The target was a DUF427 domain-containing protein from Herpetosiphon.

Target sequence: MLREISIKAKHDNATLAKGIETQSVFRLEGNWYFDQAAVDMHNLRVTERTYVCPHKGTCFWIDLVTDAGVVADVGWVYTIVKPNYEHIKDKIAFYGGNRHATAEA

Starting antibody Fv, numbered sequentially along each chain: VH: EVQLQQSGAELVRAGSSVKMSCKASGYTSSITYINWVKQRPGQGLEWIGYINTETGNAKYNEKFKGKTTLTVDKSSSTAYMQLRSLTSEDSAVYFCARQAGLFPWGAFDYWGQGTTLTVSS VL: DIQMTQTTSSLSASLGDRVTISCRASQDIYNFLNWYQQKPDGTVSLLIYYASRLQSGVPSRFSGSGSGTDYSLTISNLEQEDIATYFCQQGLRFPYTFGGGTKLEIK

The two are predicted to dock like this:
Amino acid sequence: MLREISIKAKHDNATLAKGIETQSVFRLEGNWYFDQAAVDMHNLRVTERTYVCPHKGTCFWIDLVTDAGVVADVGWVYTIVKPNYEHIKDKIAFYGGNRHATAEA
Amino acid sequence: EVQLQQSGAELVRAGSSVKMSCKASGYTSSITYINWVKQRPGQGLEWIGYINTETGNAKYNEKFKGKTTLTVDKSSSTAYMQLRSLTSEDSAVYFCARQAGLFPWGAFDYWGQGTTLTVSS
Amino acid sequence: DIQMTQTTSSLSASLGDRVTISCRASQDIYNFLNWYQQKPDGTVSLLIYYASRLQSGVPSRFSGSGSGTDYSLTISNLEQEDIATYFCQQGLRFPYTFGGGTKLEIK
């Protein structure tokens, strides 16, 4: 039986992403990478802020919009990838586990 | 080379409905949102809503929620906007505009040519 | 709703001039601010996104700046083809909202 993975916003318990492991989401280095169709971008905003990973490539940070304001860096998306990382290109990623703004469910 | 081709001008009676189309061509392959924007002379630009072309899920400006229905035919890459219970206030140019699913979020990077709607009494 | 204000509704300038068009948001929009050009024939195109990023194919004489609630579009070395109405738009919160527009005319 395949597992369903969800990422919730902690401030209102809204589902930010939901996928079936191995089908629309997979785990890499403790974090979850979702197909874009499995992500609700309603309150998520891809920013111009970047991080250059020496192994994976370059990603853009994603912020979460809440009633109280914007919470920075809750997820990311790699748009430029190095060899052997093509499978993460353009996937929406979130931290695994329980974080300040998001929680794995 | 993305292009959005909108259906032609419409002259319709008050109280009726109209359905206009927006056909995408010249594909880039990403998930996209087709947004609809109303422009009346002297009223500026108003966002009506968008539809996610992959899922068919729509988001509406509350002002237009009872007025409009957004749909998409994924097989023909065509988005539709239906306006119902037409009044003279609905006379305007209506644009469709593409929003890429990732970056730049919230920006409309390609626009259709507009469809002029005239509502007669 | 976030109100977007362009206090200058029309502006007249000479060829070669530098022109600045202002836009103010009613609350912080975290640089989710875009600029559009509408030509006299009605054609609309994206110029600037995320406050300062130049859209592909747009001449470098266009630039954007600002943060928080205050944003600007600058056109350096004004050309005849820049006759248009310029709109700002916020993309942070629904509903997306536009400024009232600034019509640029060349003397």

All structures and effects were computed by prediction, and none was measured in a laboratory.

## Round 1

Heavy-chain G101P/W105Y was combined with light-chain F94Y. Gly101 had grazed target Met41, Trp105 had rested on target Met41 and Arg45, and Phe94 on target His42. Predicted affinity was far lower than for the starting design, which remained the working design. No reliable binding mode emerged. Proline may have distorted CDR-H3, although its effect was not isolated.

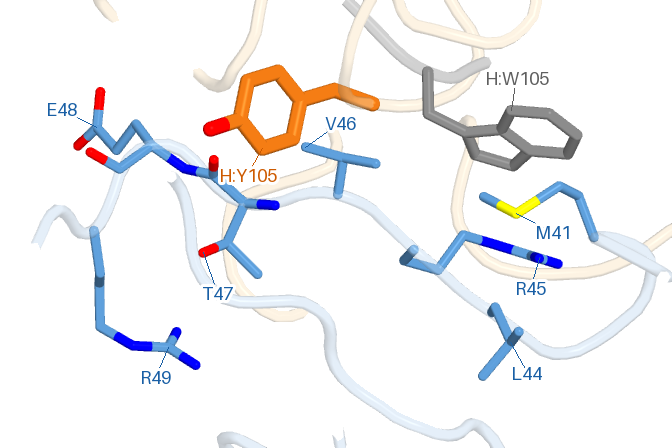
Heavy-chain W105Y is overlaid on the earlier pose near target Met41 and Arg45, with the old side chain gray, the new one orange and target residues blue. Each close-up shows one of several predicted models, with close polar atoms joined by dashes; the text follows the consensus of the predictions, so the two can differ.

## Round 2

Heavy-chain L102S altered a CDR-H3 leucine lying against target Gln36, Val77, Asp90 and Ile92. Light-chain Y30W/Y50W replaced one tyrosine touching target Val70 and another touching target Thr47 and Glu48. The variant scored far below the working design and could not be placed with confidence. Lost hydrophobic packing or crowding by the tryptophans may have been responsible.

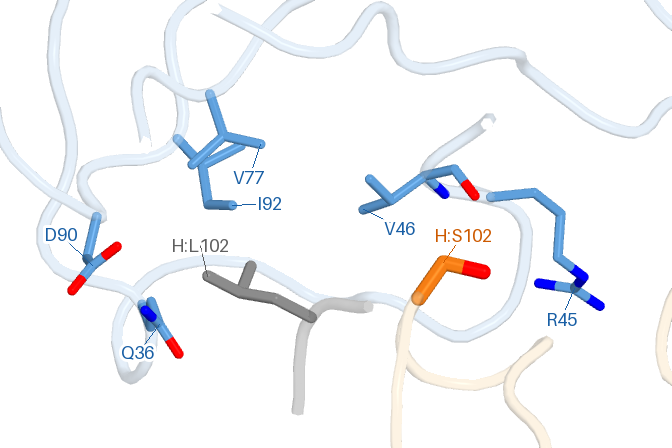
Heavy-chain L102S is overlaid on the earlier pose beside target Gln36, Val77, Asp90 and Ile92.

## Round 3

Heavy-chain S30T/E54L changed two residues without stable target contacts, and light-chain G91S changed a CDR-L3 glycine whose backbone hydrogen-bonded to target Arg45. The set was predicted to boost binding and became the working design. Ser91 kept the backbone bond, while Thr30 and Leu54 made no lasting contact, so the contacts did not explain the gain.

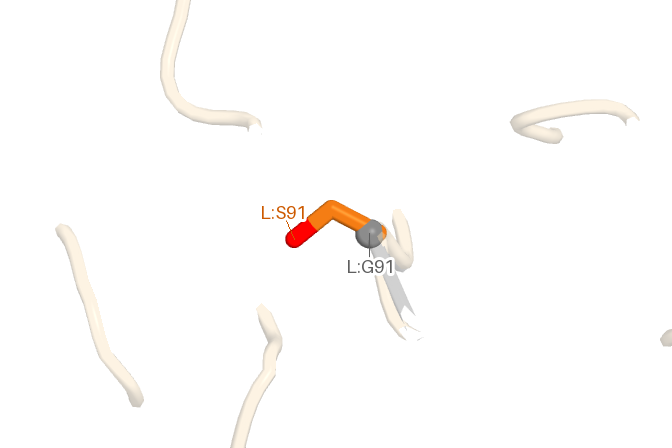
Light-chain G91S is shown with no target residue near enough to draw.

## Round 4

Heavy-chain L54F, at a non-contacting position, accompanied light-chain F32E/L92Q. Phe32 had leaned on target Arg45, and Leu92 had bonded to that arginine through its backbone while touching target Val65 and Val70. The substitutions were expected to reduce affinity sharply. No dependable pose was found, possibly because polar side chains could not replace the light chain's nonpolar packing.

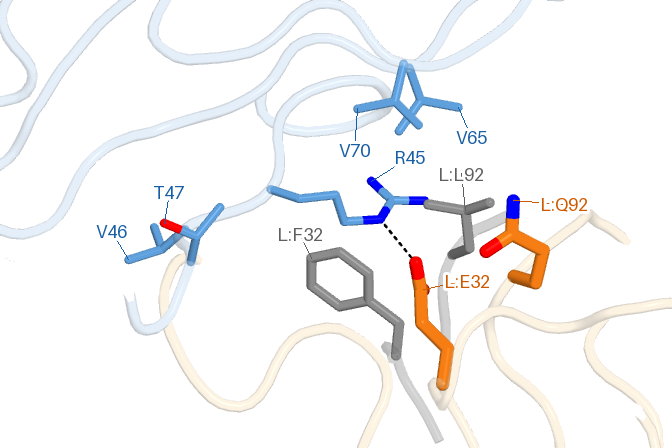
Light-chain F32E/L92Q appears with target Arg45, Val65 and Val70.

## Round 5

This round paired heavy-chain T30R/W105M with light-chain R53K. Thr30 had no regular partner, Trp105 lay on target Met41 and Arg45, and Arg53 formed a salt bridge with target Glu48. The combination was predicted to be highly damaging. Lys53 preserved the bridge, but Met105 touched target Thr47 instead, and heavy-chain Phe103 lost target Thr47 and Glu48. Removing the aromatic ring may have unsettled CDR-H3.

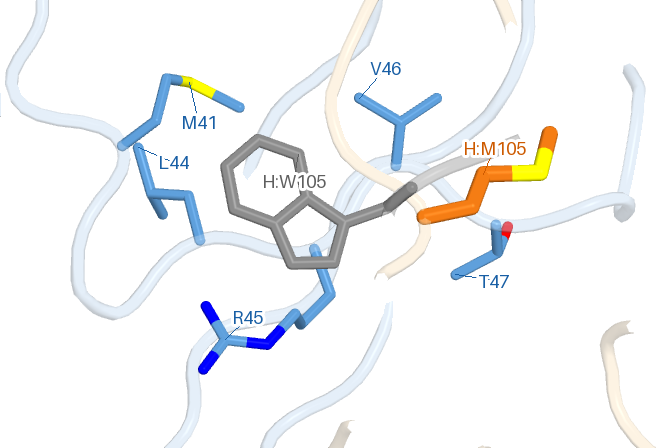
Heavy-chain W105M is shown with target Met41, Arg45 and Thr47.

## Round 6

Heavy-chain Y33R replaced a tyrosine that brushed target Met41, while light-chain Y30F/F32V altered CDR-L1 contacts with target Val70 and Arg45, respectively. Predicted affinity was much lower. Arg33 bonded to the target Met41 backbone and Phe30 covered target Gly69 and Val70, but Val32 had no stable contact. Heavy-chain Leu102 and Phe103 also shed contacts, so lost packing probably outweighed the gains.

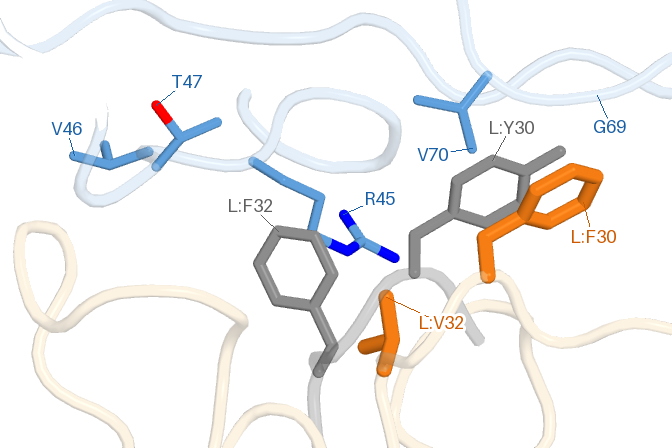
Light-chain Y30F/F32V appears beside target Arg45, Gly69 and Val70.

## Round 7

Heavy-chain I31N was tested with light-chain R53N/S91T. Ile31 had touched target Gln36, Arg53 had paired with target Glu48, and the Ser91 backbone had bonded to target Arg45. The result scored well below the working design. Asn31 hydrogen-bonded to target Gln36 and Thr91 kept the backbone bond, but the salt bridge disappeared, and heavy-chain Phe103 left target Thr47 and Glu48. Losing the positive charge was one plausible cause.

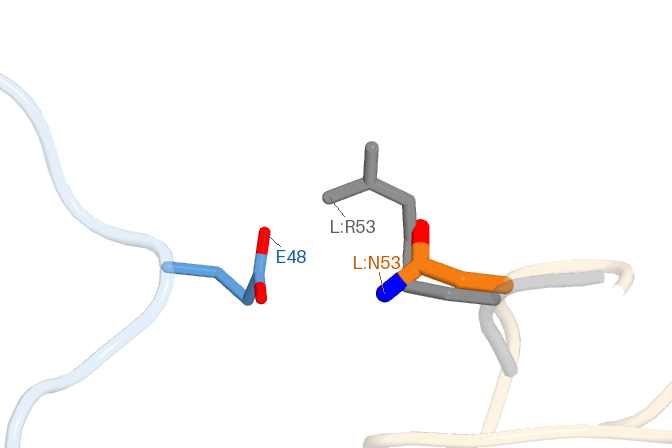
Light-chain R53N is shown with target Glu48.

## Round 8

Heavy-chain W105R replaced the ring on target Met41 and Arg45. Light-chain Y30L/L92Y changed two residues touching target Val70, with Leu92 also engaging target Val65 and Arg45. Together they were predicted to diminish binding greatly, and the pose was uncertain. Repulsion between the new arginine and target Arg45, or the bulk of Tyr92, could have contributed.

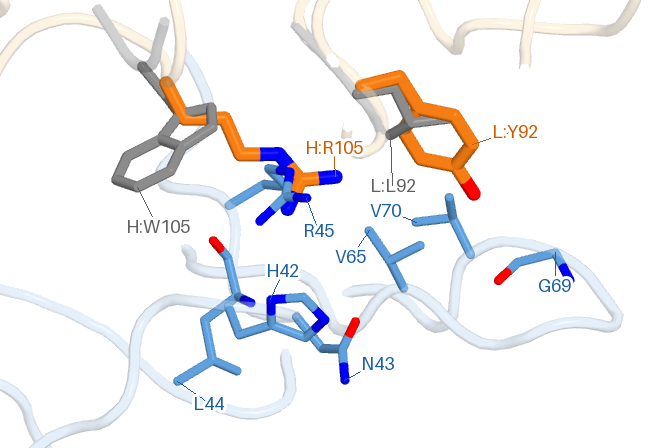
Heavy-chain W105R and light-chain L92Y are overlaid on the earlier pose near target Arg45, Val65 and Val70.

## Round 9

Heavy-chain L54N, at a site without steady contact, joined light-chain F32V/R53M, which replaced the ring on target Arg45 and the charge opposite target Glu48. A large reduction in affinity was expected. No credible complex was obtained, perhaps because aromatic packing and a salt bridge were removed together.

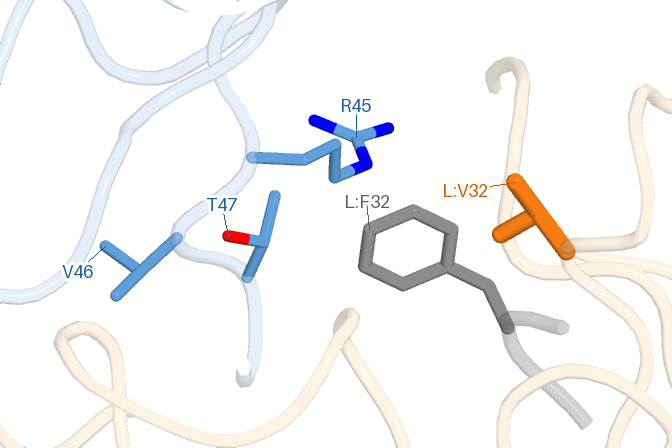
Light-chain F32V appears with target Arg45, Val46 and Thr47.

## Round 10

Heavy-chain W105Y was combined with light-chain R53K/F94Y. Trp105 had contacted target Met41 and Arg45, Arg53 had bridged to target Glu48, and Phe94 had rested on target His42. The set was predicted to be advantageous and became the working design.

Tyr105 lay against target Thr47 and Glu48, formed a backbone-to-backbone hydrogen bond with target Val46, and bonded to the target Glu48 backbone. Lys53 and Tyr94 kept their partners. In the heavy chain, Ile31 and Tyr50 gained hydrogen bonds to target Gln36 and His42, respectively, and Tyr33 settled on target Met41, although Leu102 and Phe103 lost some packing.

The added hydrogen bonds probably helped, but no substitution could be credited alone. Both new tyrosines had appeared in round 1, suggesting that heavy-chain G101P or the different background accounted for that result.

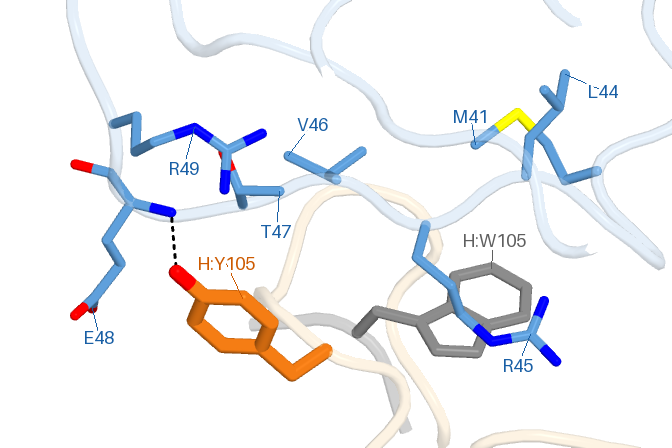
Heavy-chain W105Y is shown with target Met41, Arg45, Val46, Thr47 and Glu48.

## Round 11

Heavy-chain T30I accompanied light-chain L92M/R93D. Thr30 had skimmed target Gln36 and Asp90, Leu92 had engaged target Arg45 and Val65, and Arg93 had hydrogen-bonded to the backbone of target Thr66 and Asp67. The variant scored far below the new working design and lacked a reliable pose. Aspartate cannot replace arginine as a hydrogen-bond donor and may have been repelled by target Asp67.

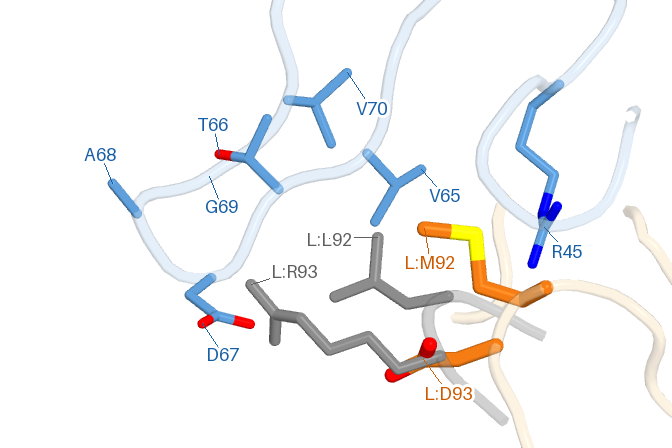
Light-chain L92M/R93D appears beside target Arg45, Val65, Thr66 and Asp67.

## Round 12

Heavy-chain L54E/Y105W and light-chain Y94F restored three starting residues. Leu54 by now touched target Gln36 and Ala37, Tyr105 ran along target Val46 to Glu48, and Tyr94 met target His42. Predicted affinity was markedly lower. Phe94 kept its contact, but Glu54 disengaged, Trp105 held only target Val46, and heavy-chain Ile31, Tyr33 and Tyr50 each lost an interaction. This suggested that the heavy-chain contacts depended on one another.

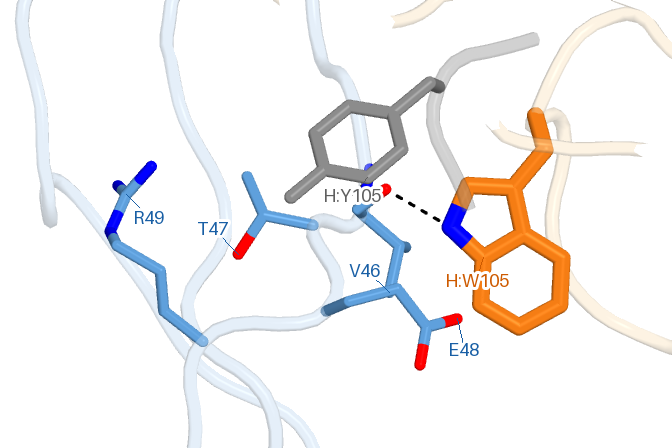
Heavy-chain Y105W is shown with target Val46 through Arg49.

## Round 13

Heavy-chain T30R/Y105F was paired with light-chain Y94R. Thr30 had lightly touched target Gln36 and Asp90, Tyr105 had bonded to target Val46 and Glu48, and Tyr94 had contacted target His42. The changes were predicted to be severely damaging. Phe105 packed broadly, reaching target Phe60, but made neither hydrogen bond. Arg94 bonded to the target His42 backbone yet sat near target Arg45. Lost bonds and charge repulsion were both plausible causes.

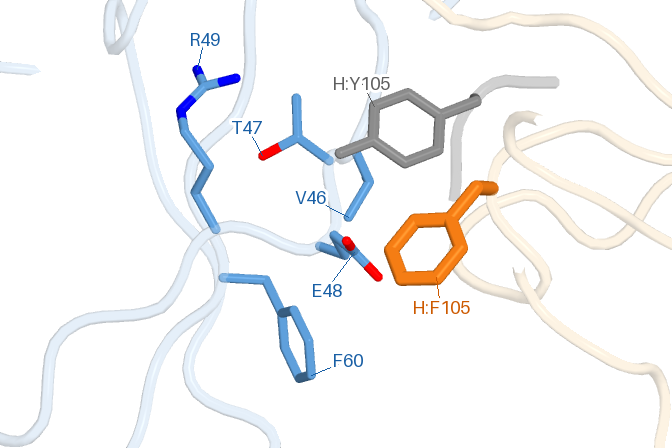
Heavy-chain Y105F appears with target Val46, Thr47, Glu48 and Phe60.

## Round 14

Heavy-chain I31T/Y105F altered the residues engaging target Gln36 and the Val46 to Glu48 stretch, and light-chain L92Y replaced the leucine at target Arg45 and Val65. The set was expected to reduce affinity substantially. Its binding mode was unresolved, although the missing hydroxyl at heavy-chain position 105 or crowding by Tyr92 may have mattered.

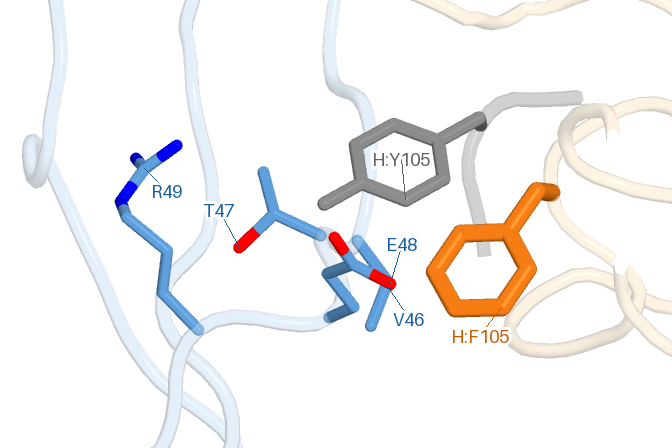
Heavy-chain Y105F is shown beside target Val46 through Arg49.

## Round 15

Heavy-chain L54V/K59G was tested with light-chain R93A. Leu54 had covered target Gln36 and Ala37, Lys59 had grazed target Asp40 and His42, and Arg93 had bonded to target Thr66 and Asp67. Predicted affinity was far lower, and no pose could be trusted. All three side chains were shortened, probably sacrificing packing and hydrogen bonds.

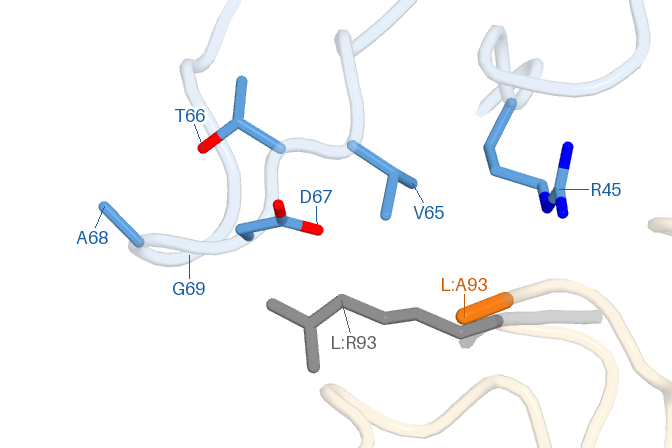
Light-chain R93A appears with target Val65, Thr66 and Asp67.

## Round 16

Heavy-chain T55P/K59I/G106T changed Thr55, which rested on target Ala37, and two marginal contacts: Lys59 near target Asp40 and His42, and Gly106 near target Arg45. The variant scored well below the working design. Ile59 and Thr106 stayed marginal, Pro55 lost contact, and heavy-chain Ile31 and Tyr50 lost their hydrogen bonds to the target. Proline may have reshaped CDR-H2.

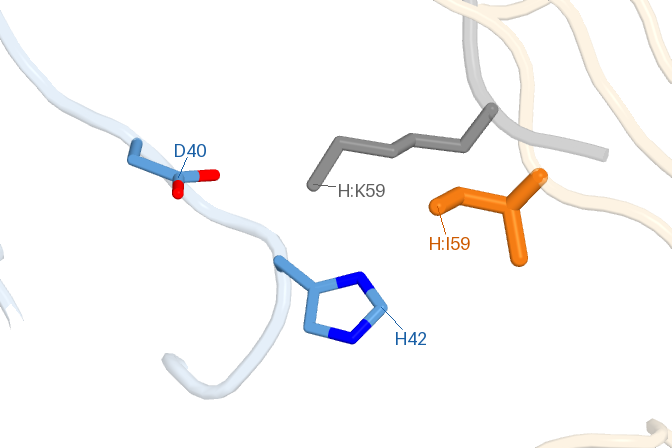
Heavy-chain K59I is shown with target Asp40 and His42.

## Round 17

Heavy-chain L54V/A107R joined light-chain F32Y. Leu54 had touched target Gln36 and Ala37, Ala107 had no consistent partner, and Phe32 had lain on target Arg45. The substitutions were predicted to diminish binding strongly. Without a dependable pose the cause was unclear, though a long, charged residue may have fitted poorly in CDR-H3.

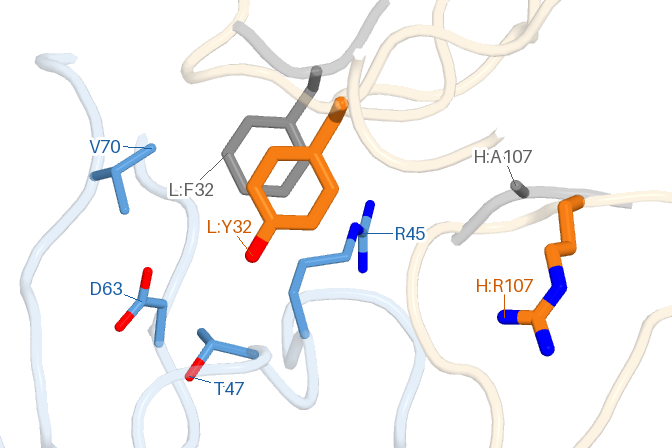
Light-chain F32Y and heavy-chain A107R appear with target Arg45, Thr47, Asp63 and Val70.

## Round 18

Heavy-chain Y33F/Y105L and light-chain Y49F replaced three tyrosines. Tyr33 had touched target Met41, Tyr105 had bonded to target Val46 and Glu48, and framework Tyr49 had also hydrogen-bonded to that glutamate. The combination was predicted to be very damaging. The variant could not be positioned reliably, possibly because the polar groups around target Glu48 had been depleted.

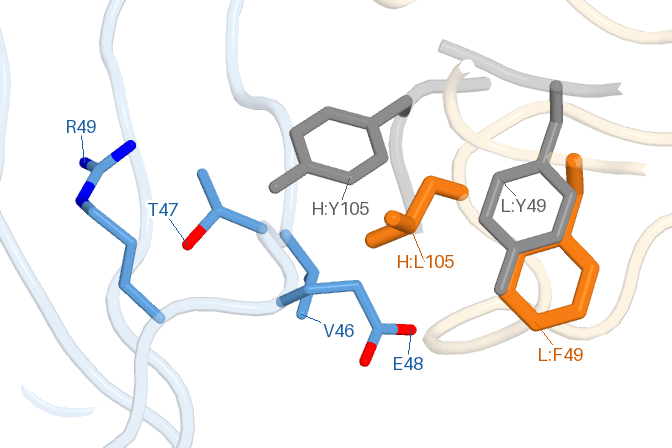
Heavy-chain Y105L and light-chain Y49F are shown with target Val46 through Arg49.

## Final design and target preferences

The round 10 design was the best overall and scored far above the start, with a confidently predicted interface. It carried heavy-chain S30T/E54L/W105Y and light-chain R53K/G91S/F94Y.

Final sequence: VH: EVQLQQSGAELVRAGSSVKMSCKASGYTSTITYINWVKQRPGQGLEWIGYINTLTGNAKYNEKFKGKTTLTVDKSSSTAYMQLRSLTSEDSAVYFCARQAGLFPYGAFDYWGQGTTLTVSS VL: DIQMTQTTSSLSASLGDRVTISCRASQDIYNFLNWYQQKPDGTVSLLIYYASKLQSGVPSRFSGSGSGTDYSLTISNLEQEDIATYFCQQSLRYPYTFGGGTKLEIK

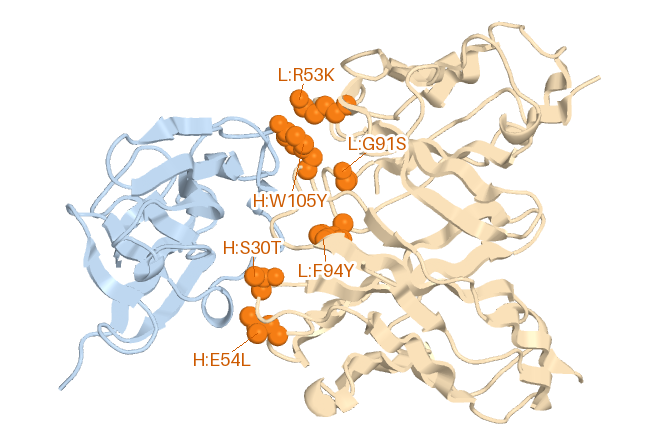
The final complex is shown with the target pale blue, the binder pale orange and side chains differing from the start as orange spheres.

Because substitutions always came in groups, preferences at single positions remained inferences. The predictions favored a binder centered on target Arg45 to Glu48. Tyrosine at heavy-chain position 105 supplied both packing and hydrogen bonds there. Target Glu48 was best matched by a positive residue at light-chain position 53 and the hydrogen-bonding light-chain Tyr49, while target Arg45 was held by the light-chain Phe32 ring and the backbones of light-chain Ser91 and Leu92.

Around this center, the predictions favored nonpolar side chains: heavy-chain Ile31 and Leu54 at the target helix bearing Gln36 and Ala37, heavy-chain Leu102 at target Val77, and light-chain Leu92 at target Val65. Aromatic rings suited target Met41 (heavy-chain Tyr33), His42 (heavy-chain Tyr50 and light-chain Tyr94) and Val70 (light-chain Tyr30). Light-chain Arg93 provided hydrogen bonds to the backbone of target Thr66 and Asp67.

The predictions disfavored sets that shortened these packing residues, removed the positive charge at light-chain position 53 or 93, added arginine near target Arg45, introduced proline into CDR-H2 or CDR-H3, or replaced heavy-chain Tyr105.